User: The target is a winged helix-turn-helix protein from Alphaproteobacteria: MAVPVPLRPDYDSASLRFLARRSKDADQTRRLLALAVIYDGSSRSEAAKLGGVGLQVVRDWVLAFNTLGPDGLIGKHAA

The starting nanobody is: QVQLVESGGGLVQAGGSLRLSCVVSGSISSDDAIGWYRQAPGKQRELVAAIASSGRPFYVDSVKGRFTISKDNAKKTVYLQMNSLKPEDTADYFCNLRNPRNPEDTVWGQGTQVTVSS

Predicted complex (target, then binder):
């Protein structure tokens, strides 16, 4: 029943890699790079491997990115 | 230089419909992506719908089946047809154009307020 949630079409792999290089948040960098490979045509499993996480976490990243863009991938940090 | 002008917002009762328009002036590439966003008081601006250069629409789950995004390339206009409106849809609605070459750079319109009562 669940199909993979598609990534929003107003970004692409190059834009995510560009943003990853400029990010000051290590979590955001890792997450952007993982999603970039999905835009390249790689599987959600390959993205999960690159992100060091399971498939459900990749789905959560896709949902956050679709809603909030790059800001949705910023990690939570205690100061 | 690109400018975006939104229109079509207003006050409507729950269950009602509105059609938003976003007119783009200036140079637009066929690769540019246009989306509709909304921002309620105290919340981050969030995507509602986007349309790919191919014309393929994309919707966030909260609006699927109720909202329709479309574009008219000849008129450089993107529409958001909003049906079955709910009070939780109340927000400022913005269109946005993203240049693929400058992913941090976005062009925003002024916004149009949608208020859904009841």

Where do they meet?

Model: The nanobody covers a target loop, P6 to D12, and the helices beside it. Binder F58 lies against target R8, P9 and N66, binder R98 pairs with target D10, and binder P103 and E104 reach the helix bearing S15, F18, L19 and R22. The nanobody framework also meets target R8, T67 and L68. Numbering is sequential along each chain, without an antibody scheme. All structures and binding effects here are computed by a model, not measured.

User: What does F58M do in the binder's CDR2?

Model: It ranks about the same, so the parent sequence, the best design so far, is unchanged. Methionine touches target R8, P9 and N66 as phenylalanine does, suggesting that a flexible hydrophobic chain can stand in for the ring. Elsewhere, binder P100 settles against target D10, Y11 and D12, while binder E104 loses its packing against target R22.

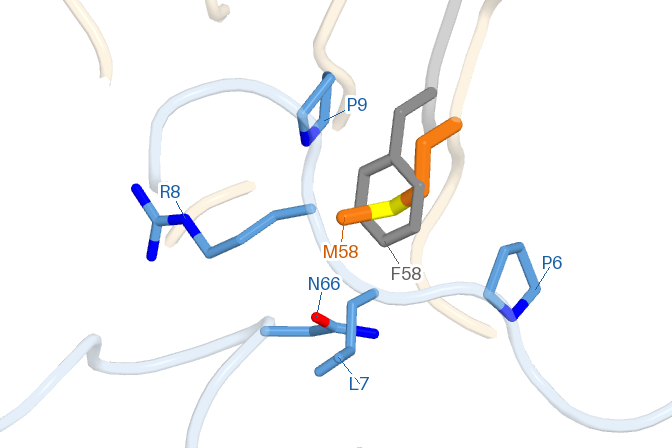
F58M beside target P6 to P9 and N66, with the old side chain gray, the new one orange and target residues blue. Dashes in these pictures mark polar contacts in a single prediction; only those that persist from model to model count as bonds in the text.

User: And F58V?

Model: Again the ranking is essentially level, and F58 stays. Valine gives up target N66 but lies along P6, L7, R8 and P9. Binder P100 and E104 shift as in the previous design, and binder R98 loses its hydrogen bond to target Y11. A smaller hydrophobic group seems adequate here.

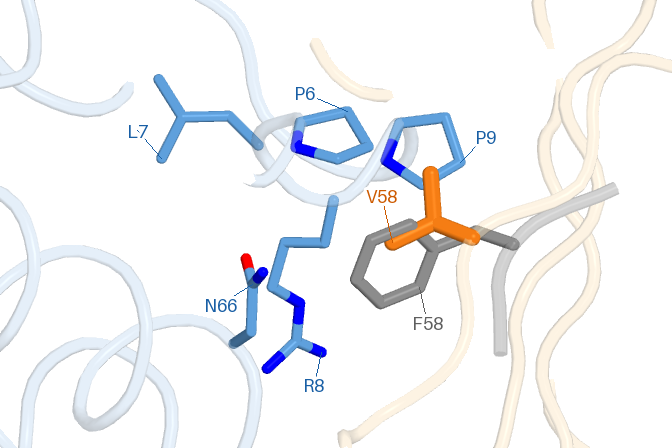
F58V with target P6 to P9 and N66.

User: What about F58S?

Model: This design ranks far lower. The contacts with target R8, P9 and N66 give way to an uncertain pose. Since methionine and valine are tolerated, serine is probably too small and polar to cover that surface.

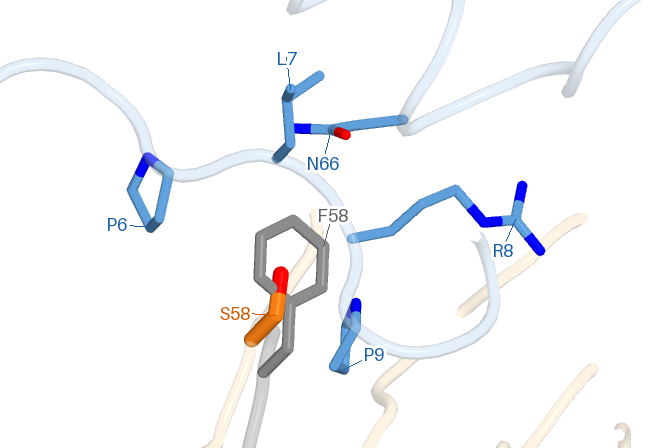
F58S near target P6 to P9 and N66.

User: How does R98L/P103A fare in CDR3?

Model: The pair is predicted to impair binding severely. Binder R98 forms a salt bridge with target D10 and hydrogen bonds to the D10 backbone and Y11, none of which a leucine side chain can make. Binder P103 rests on target S15, F18 and L19, where alanine offers less surface. No reliable pose emerges, and the effects of the two swaps cannot be separated.

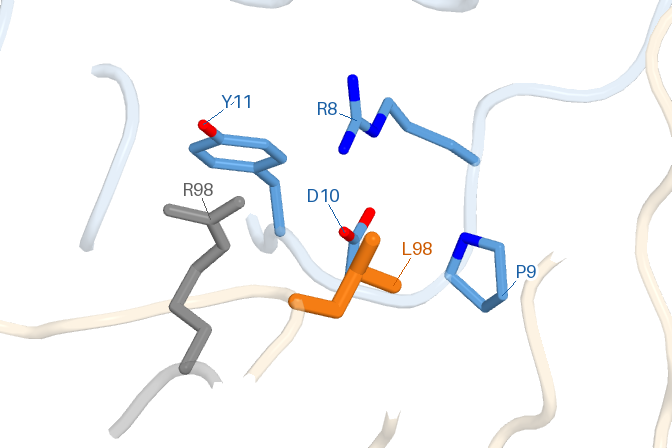
R98L laid onto the parent's pose, with target R8, P9, D10 and Y11.

User: What happens with R98F alone?

Model: It ranks much lower and cannot be placed with confidence. A ring could in principle lean on target Y11 as arginine does, and it removes a positive charge near target R8. Apparently neither compensates for losing the pairing with D10.

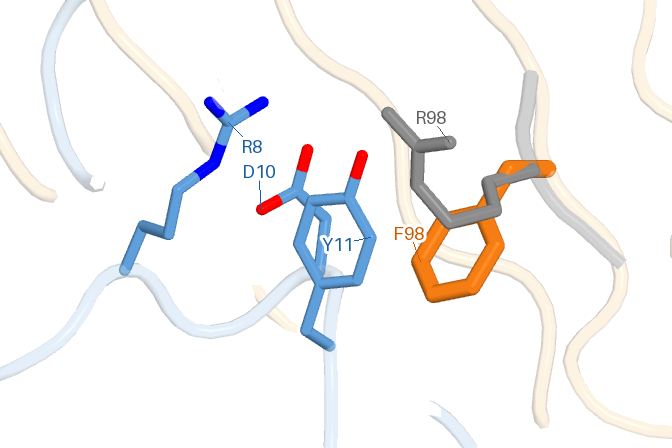
R98F laid onto the parent's pose, with target R8, D10 and Y11.

User: And the polar swap R98N?

Model: It ranks lower, though less drastically, so R98 stays. The pose is again uncertain. Asparagine can form hydrogen bonds, which may soften the loss, but it lacks arginine's reach and cannot form a salt bridge with target D10.

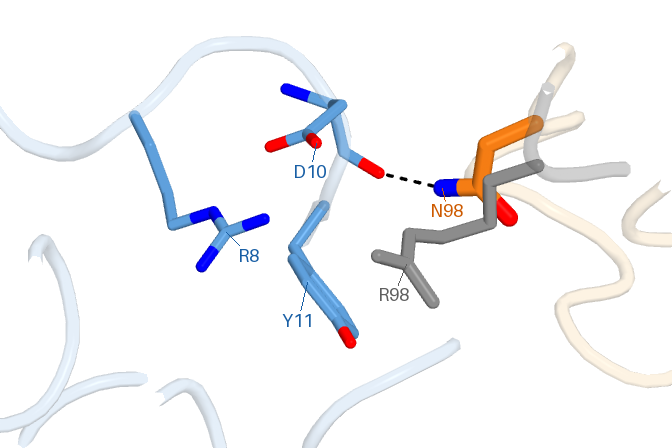
R98N with target R8, D10 and Y11.

User: What does P100V do, further along CDR3?

Model: It is predicted to improve binding and joins the parent sequence. The parent's proline has no consistent target contact, whereas valine sits against target D10, Y11 and D12. Binder R98 loses its hydrogen bond to Y11. Proline reaches the same residues in the F58M and F58V designs without a net gain, so the benefit may come from valine's branched shape or freer backbone.

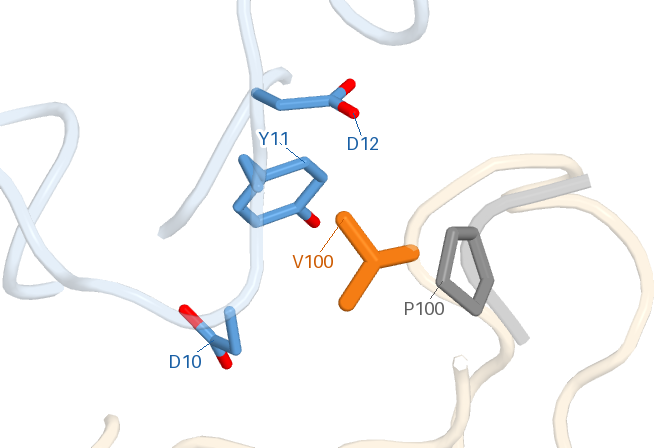
P100V with target D10, Y11 and D12.

User: And the same swap at the other proline, P103V?

Model: This ranks higher and is carried forward with V100. Valine keeps proline's contacts with target S15, F18 and L19 and adds Y11, plausibly filling the largely hydrophobic patch between loop and helix more fully. Binder A50 also gains contact with target P9, while binder R98 loses its hydrogen bond to the D10 backbone.

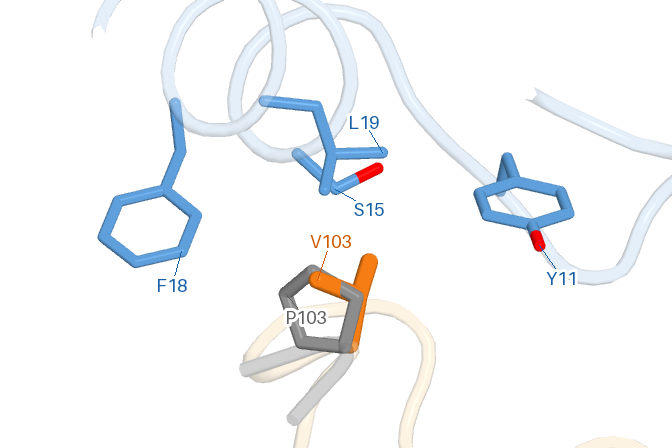
P103V with target Y11, S15, F18 and L19.

User: What comes of E104D/T106S, also in CDR3?

Model: Predicted binding improves, and both swaps enter the parent sequence. Binder E104 touches target F18 and forms a salt bridge with R22, and the shorter aspartate keeps only the bridge. Neither threonine nor serine at 106 has a steady partner on the target. The contacts do not explain the gain, and neither swap can take the credit alone.

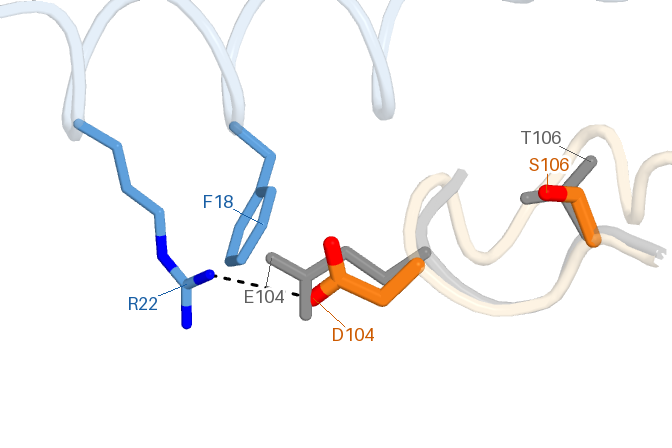
E104D/T106S with target F18 and R22.

User: How does V103L compare?

Model: It ranks far lower than the parent sequence. Leucine still meets target Y11, S15 and L19 but loses F18. Both side chains are hydrophobic, so shape is the likely issue: valine branches close to the backbone, while the longer leucine may sit awkwardly against this helix.

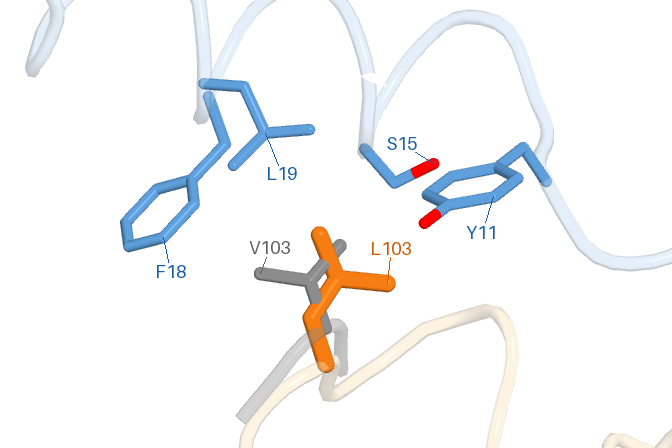
V103L with target Y11, S15, F18 and L19.

User: Back at 98, what about R98Y?

Model: A large drop in rank follows. In the current parent, arginine lies against target D10 and Y11 and retains its salt bridge with D10. The tyrosine design has no dependable pose, suggesting that a hydroxyl on a ring is a poor substitute for the positive charge.

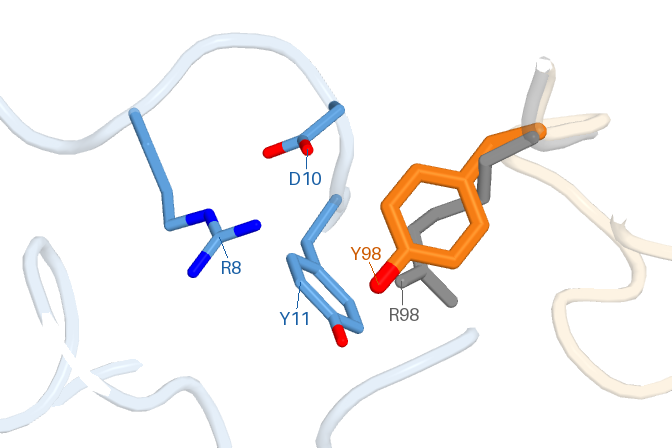
R98Y laid onto the parent's pose, with target R8, D10 and Y11.

User: What does A52W do in CDR2?

Model: It is predicted to impair binding sharply. Alanine only grazes target P9, and tryptophan makes fuller contact there. However, binder F58 loses target L7, and binder D104 loses its salt bridge with target R22. The bulky ring may nudge the nanobody out of position, trading one local contact for losses across the site.

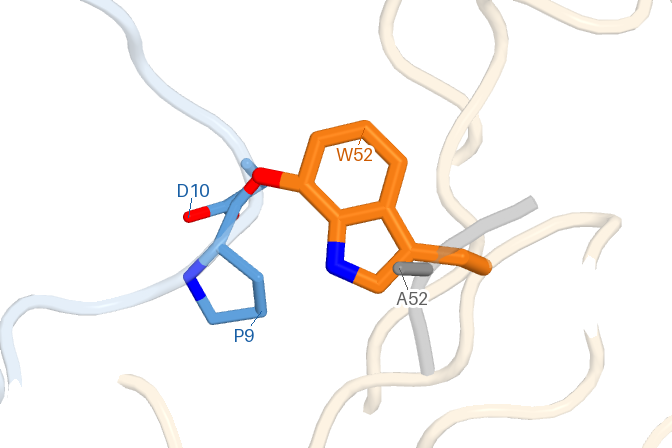
A52W with target P9 and D10.

User: And tryptophan in CDR3, as R98W?

Model: That design also ranks far lower. Its placement is too uncertain to say what replaces arginine's contacts with target D10 and Y11. Tryptophan is large but neutral, which fits the inference that this position needs charge more than bulk.

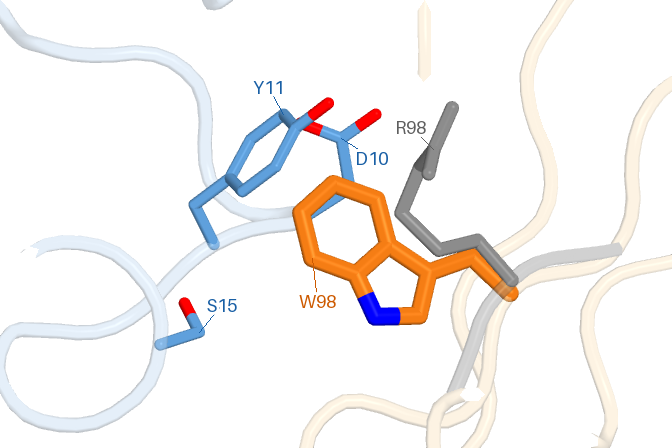
R98W laid onto the parent's pose, with target D10, Y11 and S15.

User: What is the effect of V100A?

Model: Binding is predicted to be greatly impaired, so V100 stays. Alanine keeps target D10 and Y11 and gains a backbone hydrogen bond to S15, but it no longer reaches D12. The new bond apparently cannot make up for valine's broader coverage of the loop.

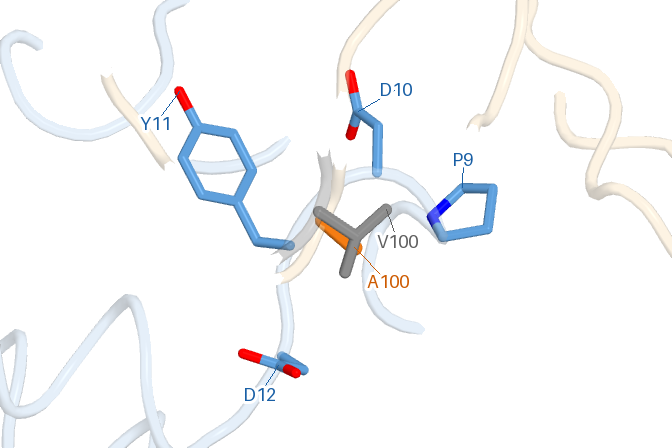
V100A with target P9, D10, Y11 and D12.

User: How does F58Q fare?

Model: It ranks much lower. In this parent, phenylalanine spans target P6 to P9 and N66, while the glutamine design yields no trustworthy pose. Glutamine is close to methionine in size, so polarity is the likelier problem, as with serine, although those swaps come from an earlier parent.

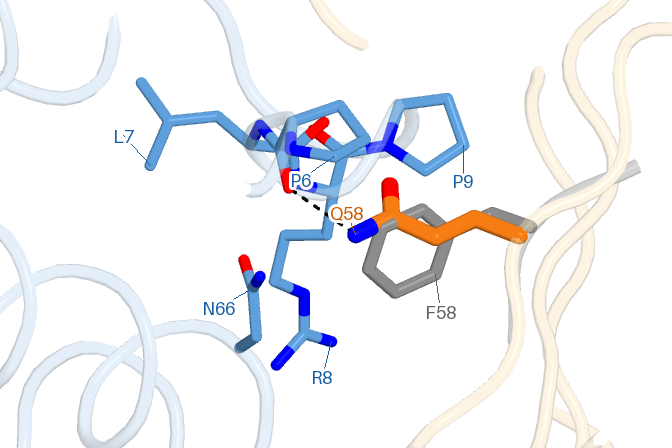
F58Q with target P6 to P9 and N66.

User: And D31S/P57T, in CDR1 and CDR2?

Model: The pair ranks lower and is not kept. Neither position touches the target consistently before or after, yet binder V103 loses contact with target Y11. An indirect change in loop shape is possible, but the contacts identify neither the cause nor which swap matters.

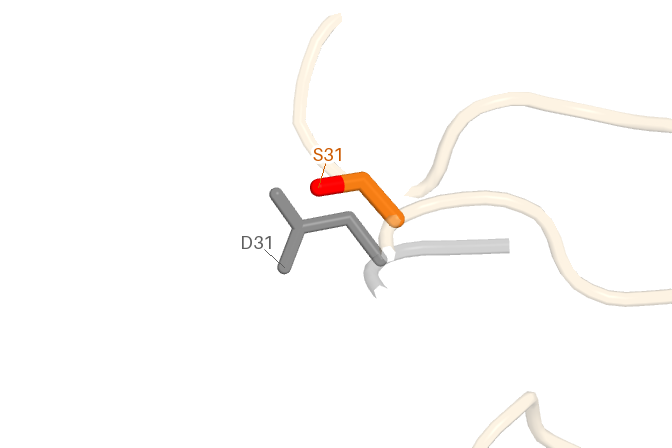
D31S, with no target residue close enough to be drawn.

User: Which design ranks highest overall?

Model: The one carrying P100V/P103V/E104D/T106S, which ranks far higher than the start and has a moderately confident predicted interface. Its sequence is: QVQLVESGGGLVQAGGSLRLSCVVSGSISSDDAIGWYRQAPGKQRELVAAIASSGRPFYVDSVKGRFTISKDNAKKTVYLQMNSLKPEDTADYFCNLRNVRNVDDSVWGQGTQVTVSS

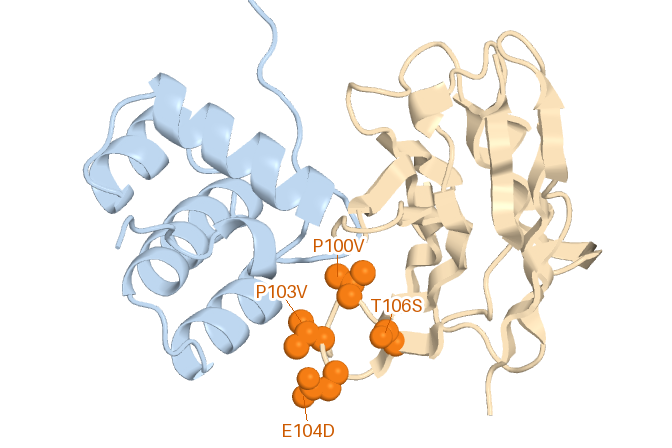
The whole final complex, with the target pale blue, the binder pale orange and side chains that differ from the start as orange spheres.

User: What does this target want from a binder?

Model: The predictions favor two charge pairs alongside closely fitted hydrophobic side chains. Binder R98 pairs with target D10 and outranks every replacement tried, despite lying near target R8. An acidic residue at binder 104 pairs with target R22, with aspartate supported only in combination with S106.

Valine is favored at binder 100, against target D10 to D12, and at 103, against target Y11, S15, F18 and L19. Binder 58 suits a hydrophobic group over target R8 and P9, with methionine and valine matching phenylalanine in the starting design. Framework Y37, Q44, E46 and L47 add contacts, though no swap tests them.

The predictions argue against neutral residues at binder 98, polar ones at 58, a bulky ring at 52, shrinking 100 to alanine and lengthening 103 to leucine.